Recognizing a loop-rich surface on a bacterial pleckstrin homology domain

A surface made largely of loops presents a binder with mixed chemistry. On this pleckstrin homology domain-containing protein from Erysipelotrichaceae, exposed hydrophobic side chains lie among charged residues and backbone groups. A partner must cover the former while compensating the latter for any water it displaces.

Target sequence: MKPKGESEMADQNENPVWTLTGKTNVPVSVEAILADGERVLGAYKTIRDALVLTDRRLVLYDVEGLMGASQTIRTIPYRAIESFSIQNKGIGKEGLEILTRSQTISLKVDRSCDIDEMAKILAKSCV

The starting design is a helical minibinder of 87 residues: NIKEKLGFSAEKLDKVIDKAKEIDYDEDEKAKILKEIENKDYDFLREVMGKLLDRFESNEEDAFADNADYYYLLMYIILERMEELAQ

All structures here are modelled, and the binding outcomes drawn from them are predictions rather than measurements. Each round mutates the baseline, the best design so far.

Round one combines Asp28Ser, Ile33Ser and Tyr70His. The binder's Asp28 forms a salt bridge with target Lys108, and Ile33 has no lasting contact. Its Tyr70 lies against target Ile47 and Arg48 and hydrogen-bonds to Arg48 and the Leu66 backbone. Predicted binding is weaker, and the baseline stands. The variant cannot be placed reliably, though loss of the well-connected tyrosine is one plausible cause.

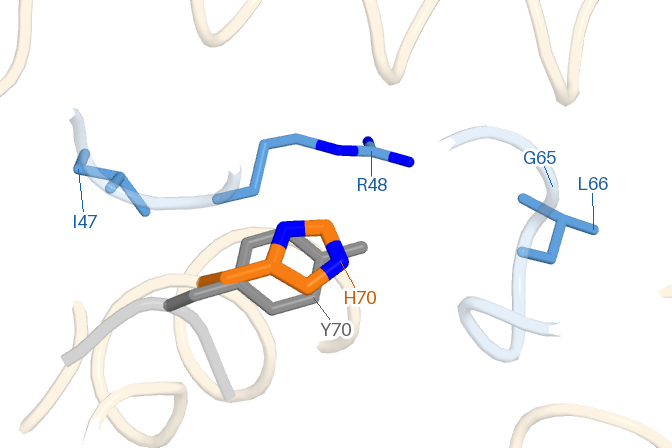
Tyr70His near target Ile47, Arg48 and Leu66, with the old side chain gray, the new one orange and target residues blue. Here and below, any dashes link polar atoms that lie close in one sampled model; the text goes by what most predictions agree on, which may be fewer bonds.

Round two makes Glu29Lys, Val48Ile and Tyr70Asp. In helix 3, the binder's Glu29 hydrogen-bonds to the backbone of target Thr19 and touches Ile47, while Val48 in helix 4 grazes target Met67. Computed binding goes down sharply, and the set is discarded. No dependable complex emerges. Either the charge reversal or the missing aromatic ring could be responsible.

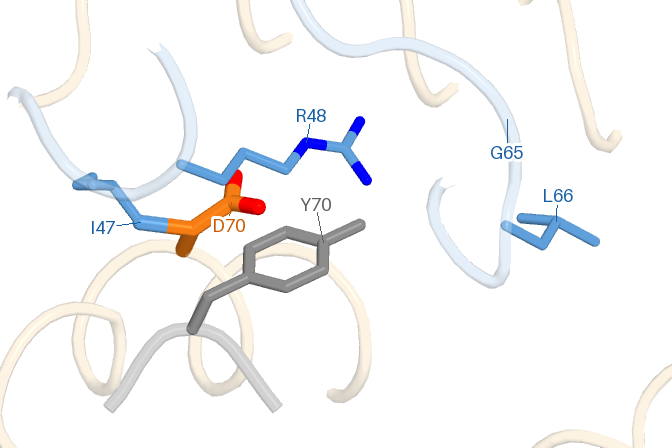
Tyr70Asp beside target Ile47, Arg48 and Leu66.

Round three pairs Val48Phe with Leu74Asp, the latter replacing a helix 5 leucine that rests on target Leu66. The pair is predicted to diminish binding greatly and is dropped. The binding mode is uncertain, but a carboxylate against leucine would probably be costly to desolvate.

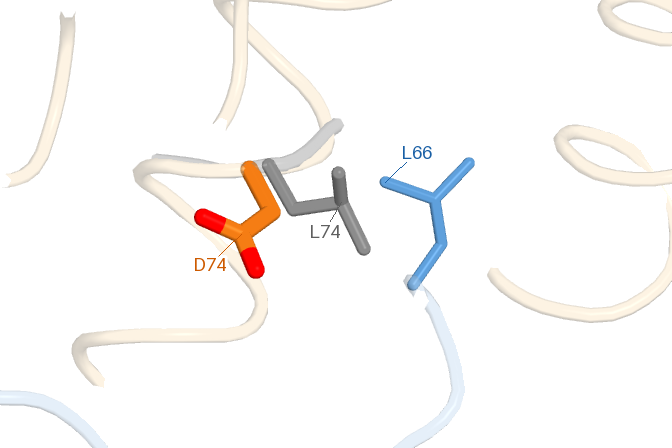
Leu74Asp, overlaid on the earlier design's pose, beside target Leu66.

Round four makes Asp24Lys, at a binder loop position with no consistent target contact. It is expected to enhance affinity and becomes the baseline. The lysine finds no steady partner either, although binder Tyr71 now meets target Met67. A better charge match with nearby target Asp110 may contribute.

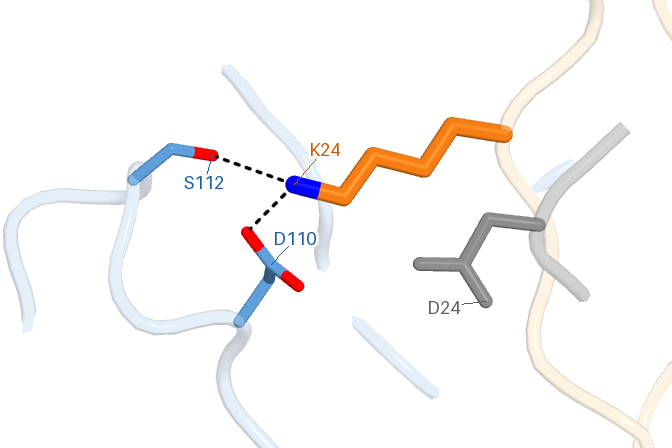
Asp24Lys near target Asp110 and Ser112.

Round five tests Glu29Asn. The glutamate bonds to the target's Thr19 backbone, touches Thr19 and Ile47, and lies near the like-charged Asp49. Predicted binding is much weaker, so glutamate stays. No trustworthy pose remains, suggesting that a shorter, neutral amide cannot stand in for the carboxylate.

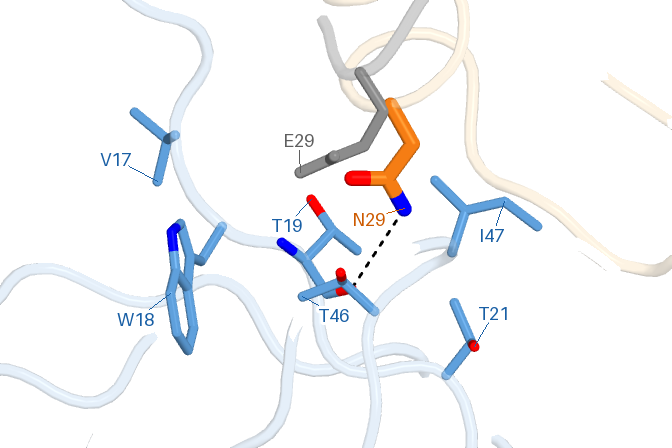
Glu29Asn among target Trp18, Thr19 and Ile47.

Round six joins Glu29Asn with Lys35Thr and Leu74Met. The binder's Lys35 has no regular partner, and Leu74 contacts target Leu66. Computed binding again drops steeply, with no settled pose, and the baseline holds. Asn29 alone does as much, so little is learned about its companions.

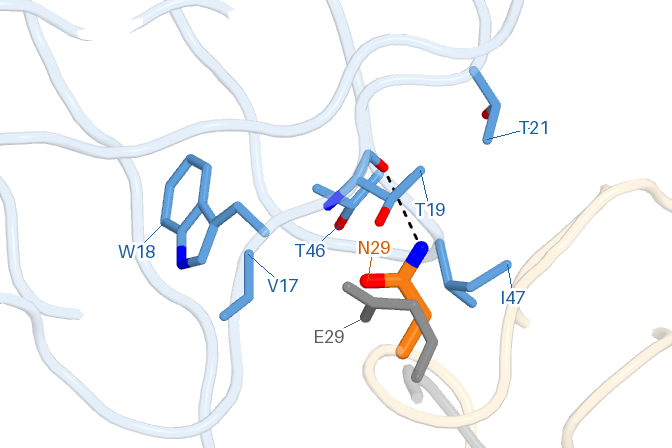
Glu29Asn with target Val17, Thr19 and Ile47.

Round seven introduces Lys24Glu, Phe44Tyr and Lys51Phe. Binder Lys24 has no fixed contact, while Phe44 and Lys51 brush target Leu66 and Met67, respectively. The trio is expected to reduce affinity greatly and is set aside. The complex is poorly defined. Returning an acid to position 24 may hurt, but its effect is not isolated.

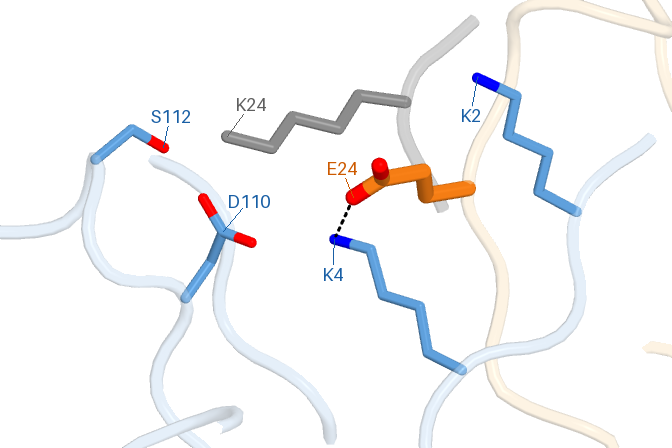
Lys24Glu near target Lys2, Lys4, Asp110 and Ser112.

Round eight combines Asp26Met and Leu52Val. The binder's loop residue Asp26 touches target Thr19 and forms a salt bridge with Lys93, and its Leu52 lies on target Met67. Computed binding goes down, and neither mutation is kept. Val52 still reaches Met67, but Met26 has no stable contact. The binder shifts, losing hydrogen bonds to the backbone of target Val17 and Thr19, so the aspartate may help hold this edge in register.

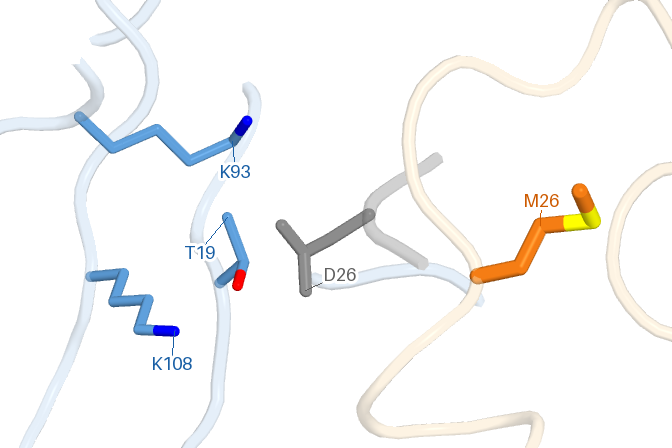
Asp26Met near target Thr19, Lys93 and Lys108.

Round nine makes Glu29Tyr, replacing the acid that faces target Thr19. This is predicted to diminish binding and is not retained. In a shifted pose, the tyrosine lies against target Ile47 and Arg48 and hydrogen-bonds to Arg48. That apparently fails to repay the lost bond to the Thr19 backbone and the broken salt bridge between binder Glu36 and target Arg48.

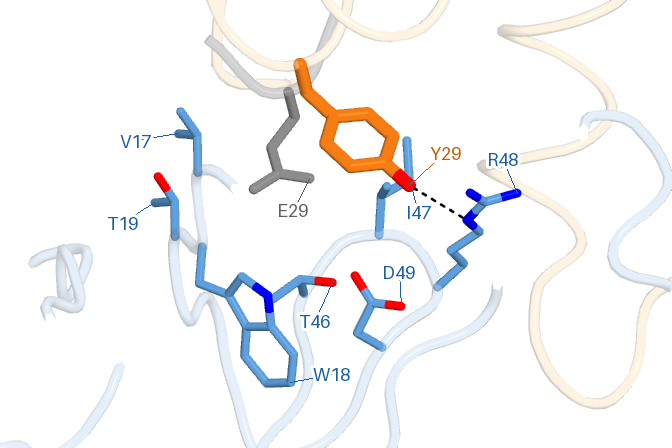
Glu29Tyr among target Thr19, Ile47, Arg48 and Asp49.

Round ten pairs Glu29Arg with Asp69Ala, which removes a helix 5 acid in light contact with target Lys45 and Ile47. Predicted binding is far weaker, leaving the baseline unchanged. Without a credible pose, the two effects cannot be separated.

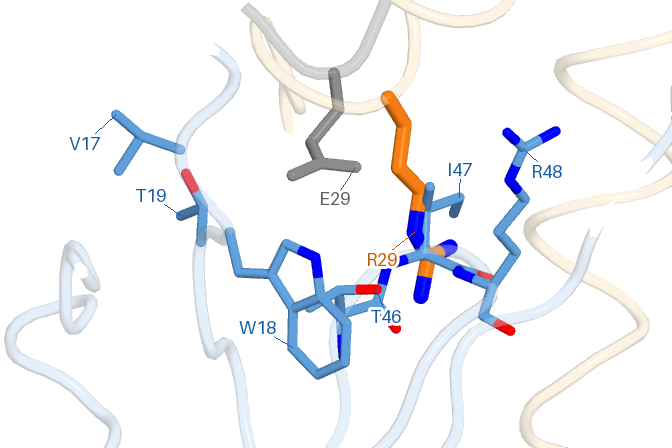
Glu29Arg, superimposed on the earlier design's pose, near target Thr19, Ile47 and Arg48.

Round eleven combines Glu29Arg, Lys35Ala and Tyr70Glu. Binder Lys35 is unengaged, whereas Tyr70 touches target Ile47, Arg48 and Leu66. Computed binding falls heavily, and the set is rejected. The variant has no clear placement, perhaps because two side chains that bond to target backbone are replaced together.

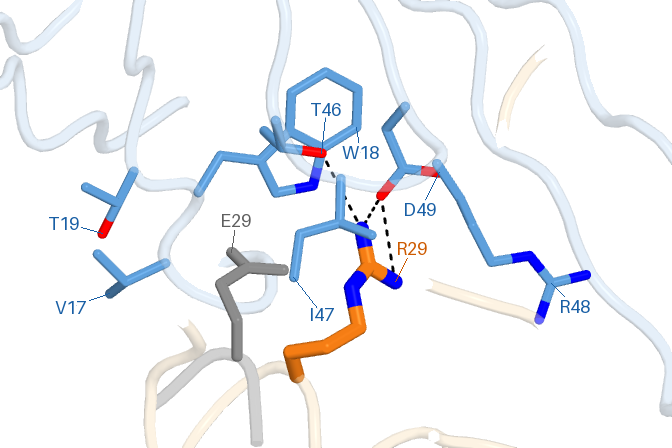
Glu29Arg beside target Thr19, Arg48 and Asp49.

Round twelve isolates Glu29Arg, at the same contact with target Thr19 and Ile47. It is expected to reduce affinity severely and is dropped. No reliable pose results. Although target Asp49 might seem to invite a cation, the site probably needs a compact hydrogen-bond acceptor, and arginine is a long donor.

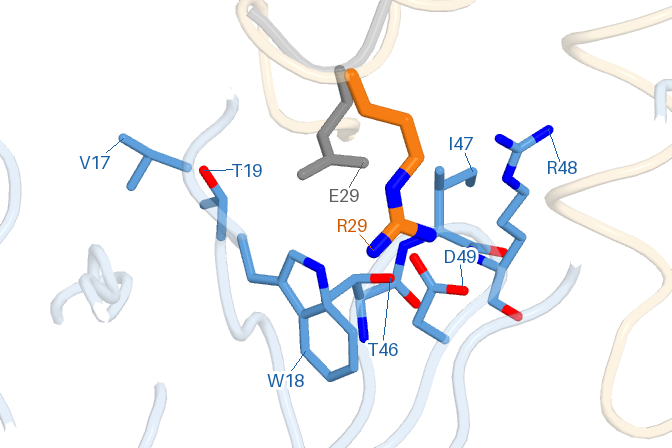
Glu29Arg, laid onto the earlier design's pose, near target Thr19, Arg48 and Asp49.

Round thirteen makes Asn67Leu in helix 5, where the asparagine only skims target Arg48 and Val63. The mutation is predicted to boost binding and enters the baseline. Leucine settles against both residues, and neighboring binder Asp66 gains a hydrogen bond to the backbone of target Val28. A nonpolar side chain likely suits valine and the hydrocarbon stem of arginine better than an amide does.

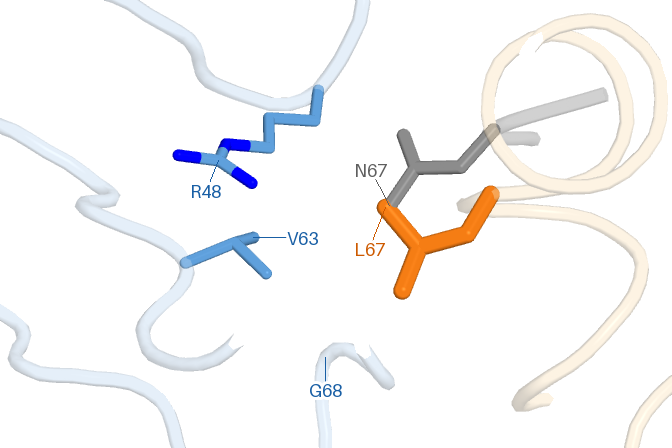
Asn67Leu beside target Arg48, Val63 and Gly68.

Round fourteen brings Glu29Asp, Lys32His and Val48Gln. The binder's Glu29 and Lys32 bond to the backbone of target Thr19 and Val17, respectively, and its Val48 rests on target Met67. Predicted binding is stronger, and all three are carried forward. In an adjusted pose, Asp29 bonds to both the backbone and side chain of Thr19 and touches target Trp18. His32 lies against target Pro16 and Trp18, while Gln48 keeps the Met67 contact. A shorter acid and a ring may fit this loop more closely, but the credit belongs to the set.

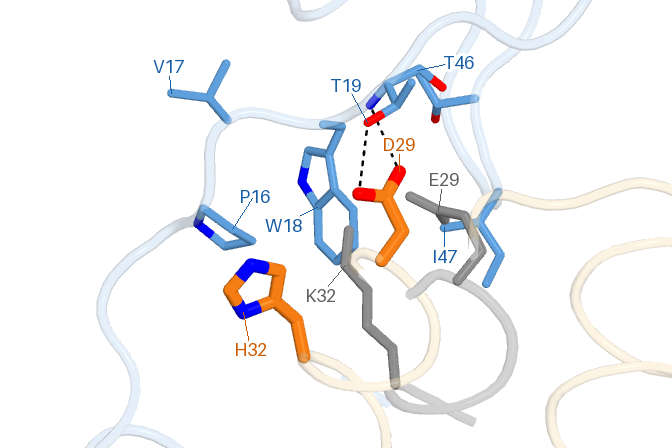
Glu29Asp and Lys32His against target Pro16, Trp18 and Thr19.

Round fifteen tests Lys40Ile, at a binder loop position without a regular partner. Computed binding is essentially unchanged, so lysine stays. Isoleucine only grazes target Leu66, and gains elsewhere may be offset as binder Tyr70 loses its packing against Ile47 and Leu66.

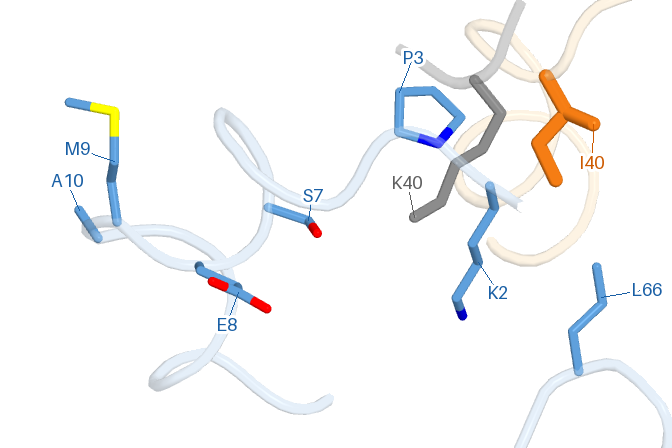
Lys40Ile near target Met9, Ala10 and Leu66.

Round sixteen combines Ala20Val in helix 2 with Asn39Arg in helix 3, both at positions lacking persistent target contact. The pair is expected to enhance affinity and is adopted. Neither new residue engages the target steadily. Binder His32 gains contacts with target Asn13 and Glu14, but other contacts are lost, and the cause of the improvement remains unclear.

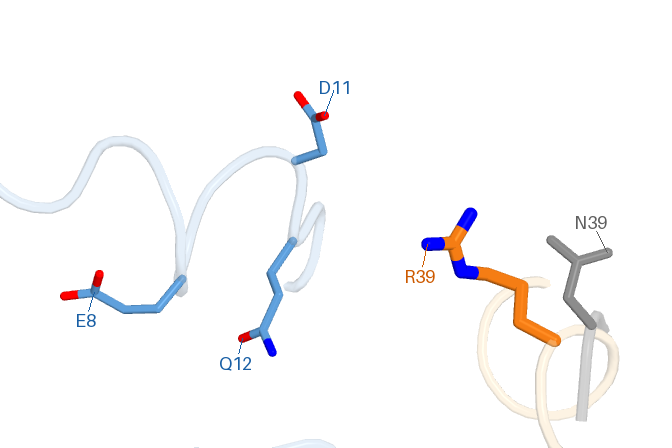
Asn39Arg near target Glu8, Asp11 and Gln12.

The best design carries Ala20Val, Asp24Lys, Glu29Asp, Lys32His, Asn39Arg, Val48Gln and Asn67Leu. Its interface is modelled with confidence, and its predicted binding is far stronger than that of the starting design.

Final sequence: NIKEKLGFSAEKLDKVIDKVKEIKYDEDDKAHILKEIERKDYDFLREQMGKLLDRFESNEEDAFADLADYYYLLMYIILERMEELAQ

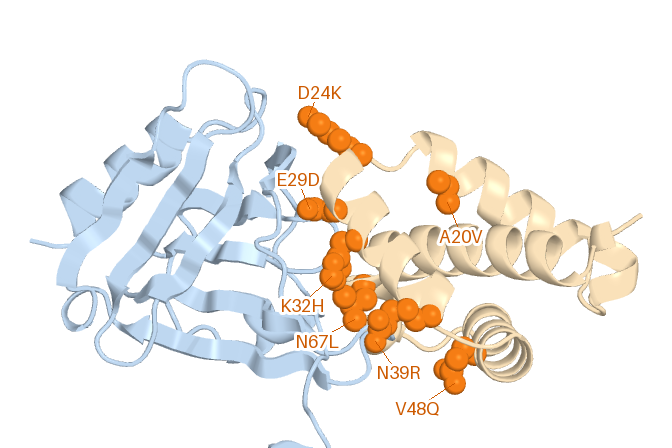
The final complex, with the target pale blue, the binder pale orange and side chains that differ from the start shown as orange spheres.

The predictions favor a binder with a polar anchor beside a patch of hydrophobic packing. The anchor is an acid at binder position 29, bonded to target Thr19 and flanked in the best design by His32 on target Trp18 and by Asp26 and Asp28 paired with target Lys93. Lysine is preferred to aspartate at binder position 24, where it ends up bonding to target Thr21 and Ser112.

The packing comes largely from helix 5, with Leu67 against target Val63 and Arg48, and Tyr70 spanning target Ile47, Arg48 and Leu66. Binder Leu74 helps cover the target's Leu66 and Met67 loop. The evidence for keeping positions 70 and 74 comes only from combined mutations, but it argues against acids at either. The clearest predicted penalty comes from exchanging the acid at position 29 for a neutral or basic side chain, even one that makes new contacts.